The target was an outer membrane protein from Veillonella, possibly a single domain of it.

Target sequence: MNFKKNLAALAVIGTIGLGAASAANVGVVNMAQVMQAYPGYGAIQMQAQKVEQEYAPKLQKLETEINAIKDEKAKQDAIDKKYAPVAQKYNEEMNKIFAPVDAKIQEKLDQVRAQKNLPFIVANPTVIVSIEPNSTAENVTDDVIALLK

Starting minibinder sequence: SYYLLYLRFLIRQIKEVIKNTDDEDREIFEFILSEVESALEDLKEDGELSDDTASNVGYAARYLQRYIKKKQ

Here is the predicted structure of the unmutated complex.
Amino acid sequence: MNFKKNLAALAVIGTIGLGAASAANVGVVNMAQVMQAYPGYGAIQMQAQKVEQEYAPKLQKLETEINAIKDEKAKQDAIDKKYAPVAQKYNEEMNKIFAPVDAKIQEKLDQVRAQKNLPFIVANPTVIVSIEPNSTAENVTDDVIALLK
Amino acid sequence: SYYLLYLRFLIRQIKEVIKNTDDEDREIFEFILSEVESALEDLKEDGELSDDTASNVGYAARYLQRYIKKKQ
Repeated sequence: MNFKKNLAALAVIGTIGLGAASAANVGVVNMAQVMQAYPGYGAIQMQAQKVEQEYAPKLQKLETEINAIKDEKAKQDAIDKKYAPVAQKYNEEMNKIFAPVDAKIQEKLDQVRAQKNLPFIVANPTVIVSIEPNSTAENVTDDVIALLK
Repeated sequence: SYYLLYLRFLIRQIKEVIKNTDDEDREIFEFILSEVESALEDLKEDGELSDDTASNVGYAARYLQRYIKKKQ
């Protein structure tokens, strides 16, 4: 299970006036590479692995039990009352580990976006379904990594 | 698959936030929704998530958790 690498980049998208039909140079970042380059990644990964080892079996067992429920109302009730509390706790535990890391990485993403005058940076460019003609993409992974060193 | 229900759970939570939040935060969560929905489709097609996709989902889940806690 690749959740040991446990980081996704959030694209910060502000209102920047692109509605004036101008071409944009947009940023793309590989967040897995940024996280691997983060100082102290090994310790963070070990902490995340312990949480994953505790919660993955619980979540899998609940999913198996819930998928076996035939009545749709009973299935939804089990999701709300049994699954959701465990999934929320899993997310809380991961957030305790990653909150300071995510904040530092976000700070450097914001700095690179501003320095390069980019309207936004995305981690997954396939979510961009429409953009002004002649717009370009710039990979900023190495720029972000340089600021984390 | 191993985390199919987890991704569906995240999608439901993100959609609920989108309904209840302001325009700026809504745009951010719409991008997050697109990422998690894409991950769900990848999981259904491939039976697994790439390292990059799993990382993106993890960040989305943490961003959502921080947002929900902040609003409580």

All structures and binding outcomes below were computed predictions, and none was measured in an experiment.

## Round 1: Tyr2→Ser, Tyr6→Ala and Ser55→Glu

Together, these binder substitutions were predicted to destabilize the complex severely. In the starting design, Tyr2 rested on target Ala56, and Ser55 grazed target Ala32. Tyr6, in the binder's first helix, lay against target Ala87, Tyr90 and Asn91, hydrogen-bonding to Asn91 and, through its backbone, to Tyr83.

The variant could not be placed reliably on the target. Losing the Tyr6 ring was a plausible cause, but no substitution was tested alone. The starting design remained the parent, the design on which the next round was built.

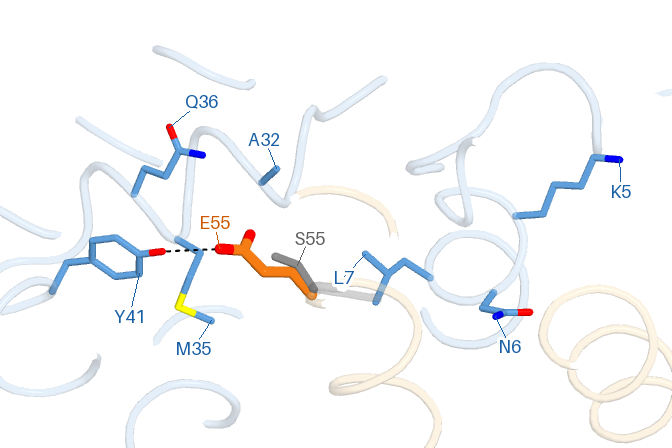
Ser55→Glu near target Ala32, Met35 and Tyr41, with the old side chain gray, the new one orange and target residues blue. Each close-up shows one of several predicted models, with close polar atoms joined by dashes; the text counts only contacts that most of the models share.

## Round 2: Arg12→Leu, Ser34→Gly and Arg62→Ala

This combination was predicted to be very harmful, leaving no dependable binding pose. It removed the salt bridges from binder Arg12 to target Asp80 and from binder Arg62 to target Asp102. Arg62, in the third helix, had also lain along target Asn95 and Phe98. Ser34 had no consistent contact, though glycine can weaken a helix. Any of these changes could have contributed, and the parent was kept.

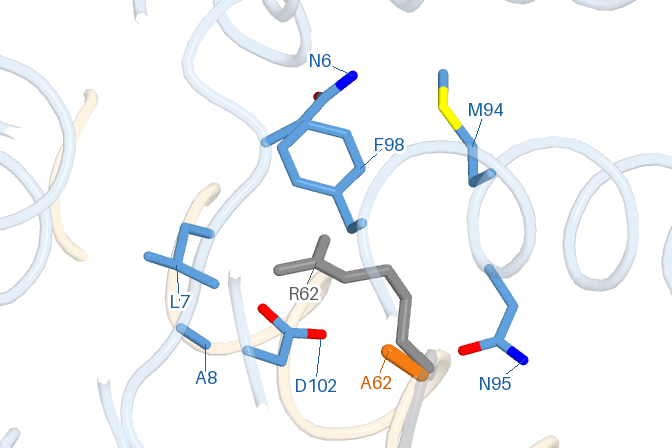
Arg62→Ala, overlaid on the parent's pose, near target Asn95, Phe98 and Asp102.

## Round 3: Phe9→Thr, Arg12→Val and Ser55→Trp

The three substitutions were predicted to be harmless overall, and were not retained. Binder Phe9 had covered target Tyr83, Ala84 and Ala87, whereas threonine only brushed Ile79 and Tyr83. Val12 lost the salt bridge to target Asp80. Meanwhile, the pose shifted and Trp55 reached target Ala32, Met35, Tyr41 and Phe98. This new nonpolar contact may have offset the losses.

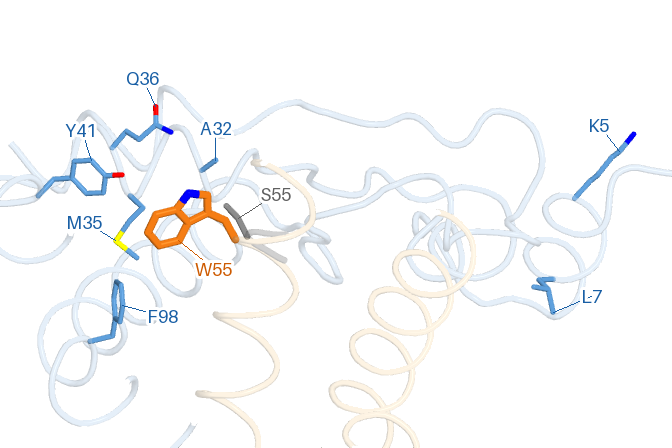
Ser55→Trp among target Ala32, Met35, Tyr41 and Phe98.

## Round 4: Glu35→Ser

Glu35→Ser was predicted to stabilize the complex. The glutamate, in the binder's second helix, had only skimmed target Ala9 and Asn124, while serine formed a hydrogen bond to Asn124. A short, neutral hydroxyl group probably fitted beside this target loop better than a long, charged side chain. The variant became the parent.

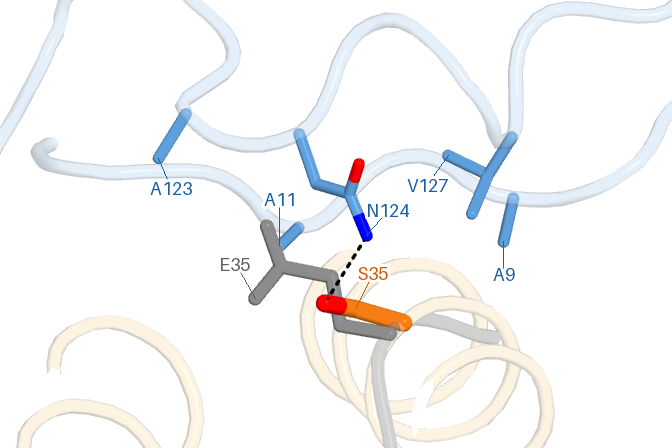
Glu35→Ser near target Ala9, Ala123 and Asn124.

## Round 5: Leu5→Met

The prediction for Leu5→Met was essentially neutral. Both side chains nestled against target Glu63, Ile66, Ile79 and Tyr83, although the backbone hydrogen bond to Glu63 disappeared. Elsewhere, binder Gln13 and Gln65 gained hydrogen bonds to target Gln88, and binder Arg66 left target Asn95. Methionine apparently filled this largely hydrophobic patch about as well as leucine, which stayed.

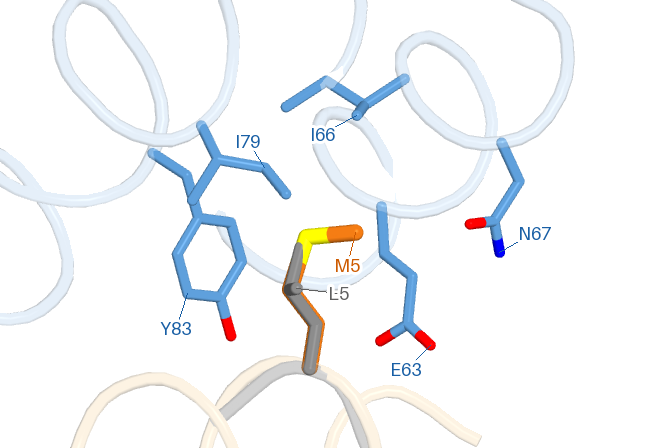
Leu5→Met beside target Glu63, Ile66, Ile79 and Tyr83.

## Round 6: Ser55→Val

Valine at position 55 was predicted to be helpful. Serine in this third-helix position touched target Ala32, and valine extended the contact to Met31. Binder Tyr59 also gained contact with target Met35, and Arg62 made a backbone hydrogen bond to target Asn95, while Arg66 lost some packing. A compact nonpolar side chain likely matched the methionine and alanine surface better than a hydroxyl did. Val55 joined Ser35 in the parent.

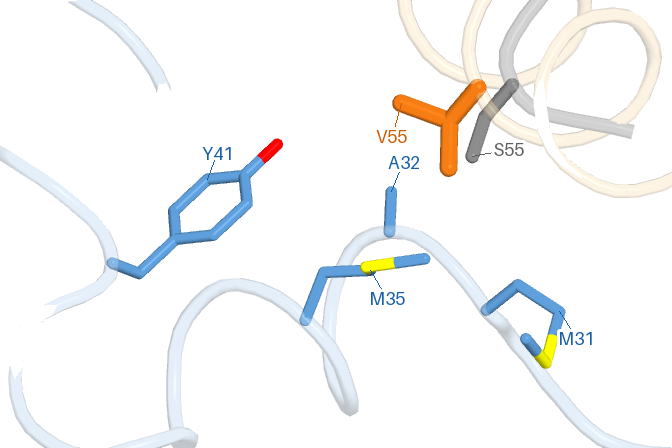
Ser55→Val next to target Met31, Ala32 and Met35.

## Round 7: Phe9→Tyr

Adding a hydroxyl with Phe9→Tyr was predicted to be harmless. The ring still covered target Tyr83, Ala84 and Ala87, and the hydroxyl found no hydrogen-bond partner on the target. Binder Arg62 lost its backbone bond to target Asn95 at no evident cost. The parent kept phenylalanine.

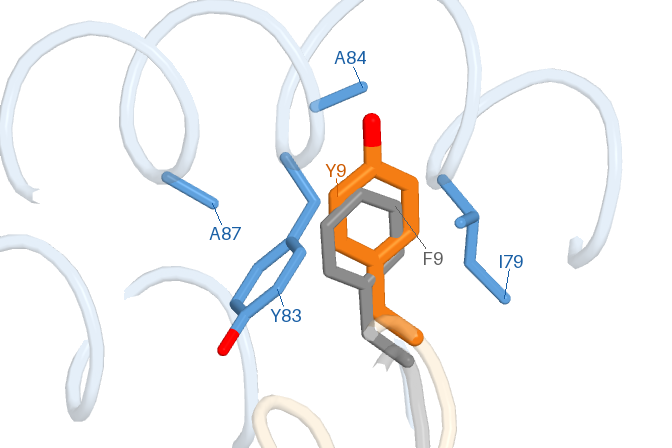
Phe9→Tyr against target Tyr83, Ala84 and Ala87.

## Round 8: Arg62→Phe

Arg62→Phe was predicted to destabilize the complex drastically, and no reliable pose emerged. Arginine had done two jobs, lying along target Met94, Asn95 and Phe98 while pairing its charged tip with Asp102. A rigid, uncharged ring could offer nonpolar surface but no salt bridge. The result suggested that this site needed arginine's charge or flexible reach, and that Arg62→Ala might have contributed in round 2. Arg62 stayed.

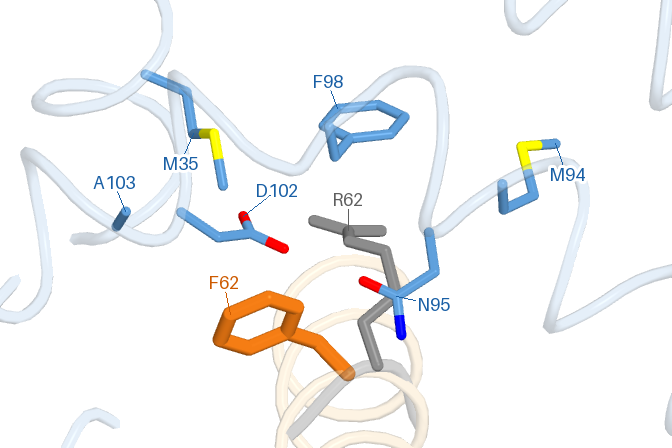
Arg62→Phe, overlaid on the parent's pose, near target Met94, Asn95, Phe98 and Asp102.

## Round 9: Ser34→Asn

Predicted stability hardly moved with Ser34→Asn. Serine, in the binder's second helix, had made glancing contact with target Val127, and asparagine instead leaned on target Phe3, near the chain's start. Trading one peripheral contact for another seemed to matter little, and the parent was unchanged.

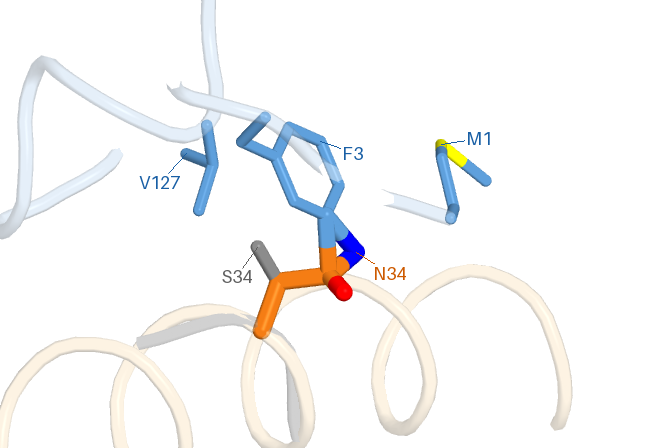
Ser34→Asn near target Phe3 and Val127.

## Round 10: Glu27→His, Ser35→Asn and Val55→Asp

This set was predicted to be harmful. Neither residue at binder position 27 engaged the target consistently. Ser35, which in this parent touched target Leu10 and hydrogen-bonded to its backbone, gave way to an asparagine with no lasting contact. Asp55 left target Met31 and Ala32 and merely brushed Asn6.

The pose shifted, costing binder Tyr2 its contacts with target Ala56 and Gln60, and Tyr59 its hydrogen bond to target Gln106. New bonds to target Gln88 did not make up the difference. A carboxylate probably suited the nonpolar patch at position 55 poorly, but its effect could not be separated from the others. The set was discarded.

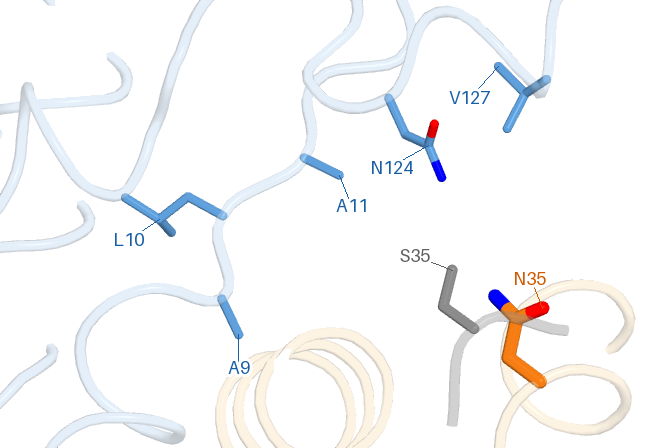
Ser35→Asn near target Ala9, Leu10 and Asn124.

## Round 11: Ile32→Met

Ile32→Met was predicted to neither stabilize nor destabilize the complex. The second-helix isoleucine had lightly touched target Ala11 and Val12, and methionine held no regular contact. The pose shifted, with binder Leu5 reaching target Ile79. Position 32 appeared to contribute little directly, and isoleucine remained.

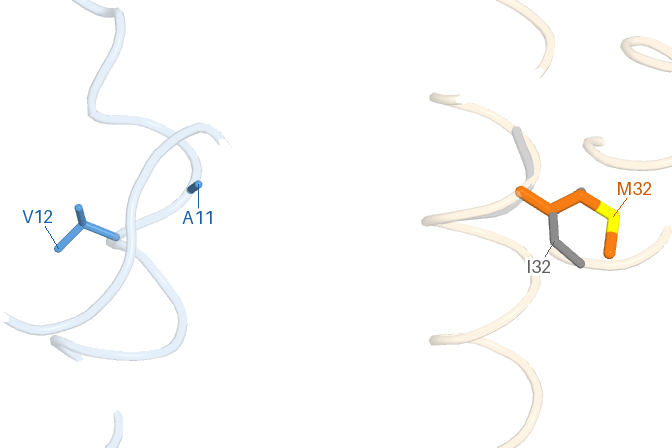
Ile32→Met near target Ala11 and Val12.

## Round 12: Phe9→Leu

Replacing Phe9 with leucine was predicted to be harmless. The smaller side chain kept target Tyr83 and Ala84 but no longer reached Ala87. Binder Leu5 gained target Ile79, while Tyr2 lost target Ala56 and Arg62 lost its backbone bond to target Asn95. An aromatic ring thus seemed optional at position 9. The substitution was not adopted.

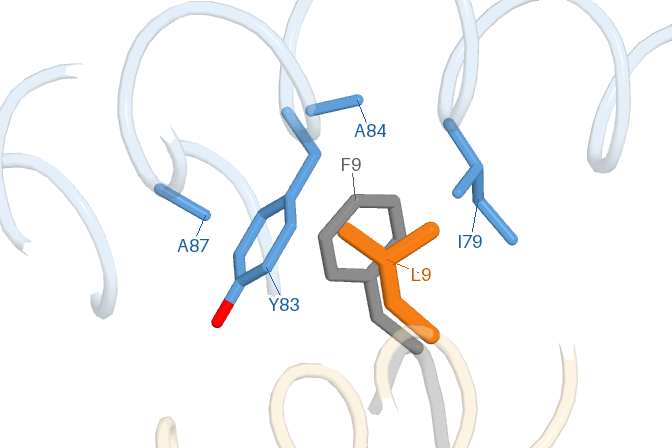
Phe9→Leu beside target Tyr83, Ala84 and Ala87.

## Round 13: Tyr3→Ser, Phe9→Tyr and Gln65→Val

In combination, these substitutions were predicted to stabilize the complex. Tyr3, in the binder's N-terminal loop, had only grazed target Glu52 and Glu63, whereas serine hydrogen-bonded to Glu63. Tyr9 kept phenylalanine's contacts. In the third helix, Gln65 had touched target Asn91, and valine lay against Asn91, Glu92 and Asn95.

The pose shifted, bringing binder Leu5, Arg12 and Arg66 against target Ile79, Gln76 and Asn95, respectively, while Tyr2 let go of target Glu52, Ala56 and Leu59. Because Phe9→Tyr alone had been neutral, the gain more likely involved Ser3, Val65 or the combination. All three were carried forward.

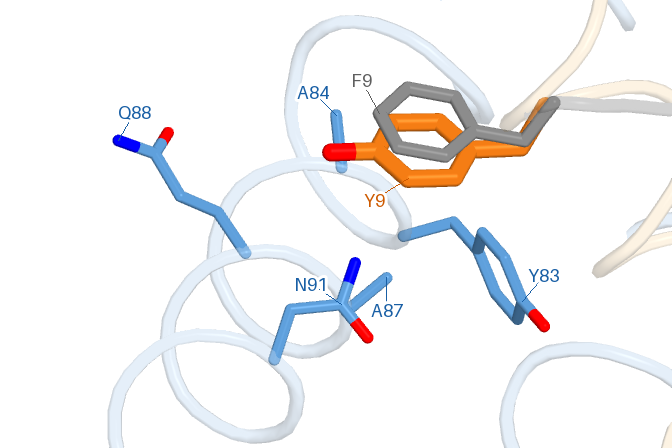
Phe9→Tyr with target Tyr83, Ala84, Ala87 and Gln88.

## Round 14: Leu5→Met

On the new parent, Leu5→Met was predicted to be harmless. Methionine preserved leucine's contacts with target Glu63, Ile66 and Tyr83 but missed Ile79. As in round 5, the patch seemed to accept either medium-sized hydrophobic side chain, and leucine was retained.

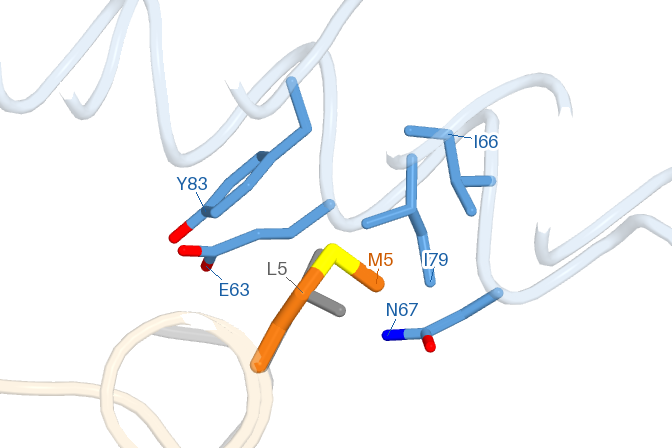
Leu5→Met near target Glu63, Ile66, Ile79 and Tyr83.

## Round 15: Tyr59→Phe

Removing a hydroxyl with Tyr59→Phe had no appreciable predicted effect. Both rings sat against target Leu10, Met31 and Asp102. The hydrogen bond from this third-helix tyrosine to target Gln106 was already absent in the parent, so the hydroxyl probably had little to contribute. Tyr59 stayed.

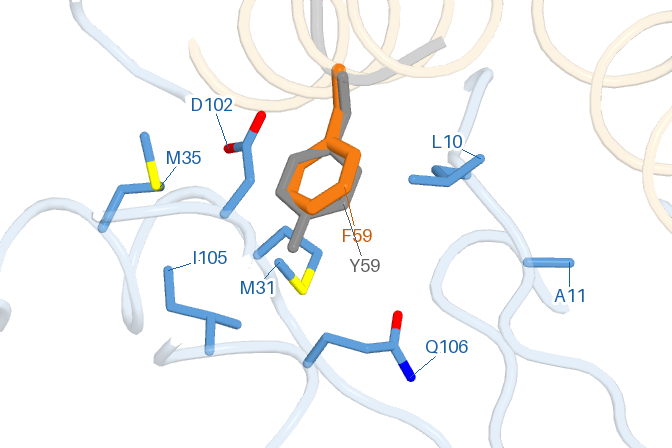
Tyr59→Phe among target Leu10, Met31, Asp102 and Gln106.

## Round 16: Glu24→Ser

Glu24→Ser was predicted to leave the stability of the complex about the same. Neither side chain at this second-helix position made persistent contact with the target. The pose shifted, which the contacts did not explain, and the substitution was dropped.

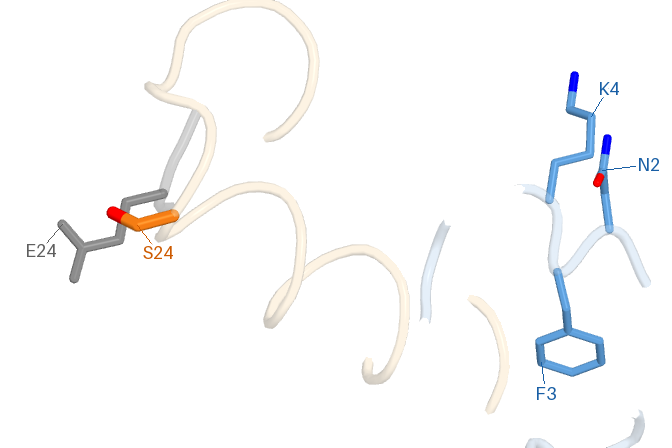
Glu24→Ser near target Asn2, Phe3 and Lys4.

## Round 17: Arg12→Lys

The conservative substitution Arg12→Lys was predicted to be harmless. In the parent, arginine rested on target Gln76 and hydrogen-bonded to it, while lysine formed a salt bridge with target Asp80 instead. The two polar interactions appeared roughly interchangeable, and Arg12 was kept.

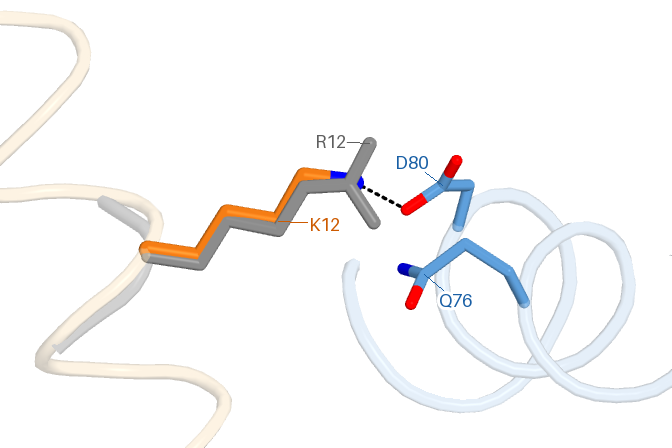
Arg12→Lys near target Gln76 and Asp80.

## The final design and what the target favored

The best design came from round 13 and carried Tyr3→Ser, Phe9→Tyr, Glu35→Ser, Ser55→Val and Gln65→Val. It was predicted to form a much more stable complex than the starting design, with a confidently modelled interface.

Final sequence: SYSLLYLRYLIRQIKEVIKNTDDEDREIFEFILSSVESALEDLKEDGELSDDTAVNVGYAARYLVRYIKKKQ

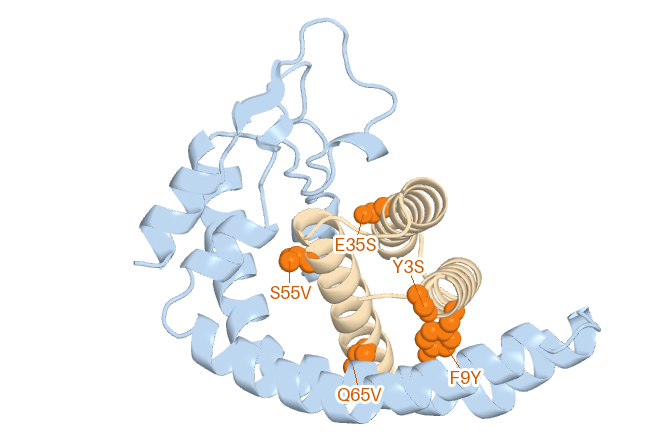
The whole final complex, with the target pale blue, the binder pale orange and side chains that differ from the start as orange spheres.

The predictions favored a binder whose first and third helices carried most of the interface. On the first, position 5 took leucine or methionine against target Ile66 and Tyr83, and position 9 took phenylalanine, tyrosine or leucine against Tyr83 and Ala84. Tyr6 lay against target Tyr90 and hydrogen-bonded to Asn91, although its importance was never isolated.

On the third helix, the predictions favored arginine at position 62, stretched along target Met94, Asn95 and Phe98 and paired with Asp102, an acid that binder Arg66 also engaged. They preferred valine to serine at position 55, against target Met31 and Ala32, and accepted either tyrosine or phenylalanine at 59.

Around this core, serine was favored over glutamate at position 35, though its hydrogen bond did not persist in the final model. Ser3, bonded to target Glu63, and Val65, against target Asn91, Glu92 and Asn95, were supported only as part of a combination. Binder positions 12, 24, 32 and 34 tolerated the single substitutions tried.

The clearest change to avoid was replacing Arg62 with an uncharged side chain. With less certainty, since they came in groups, the predictions also argued against removing the Tyr6 ring, putting asparagine at position 35, or placing an acidic residue at position 55.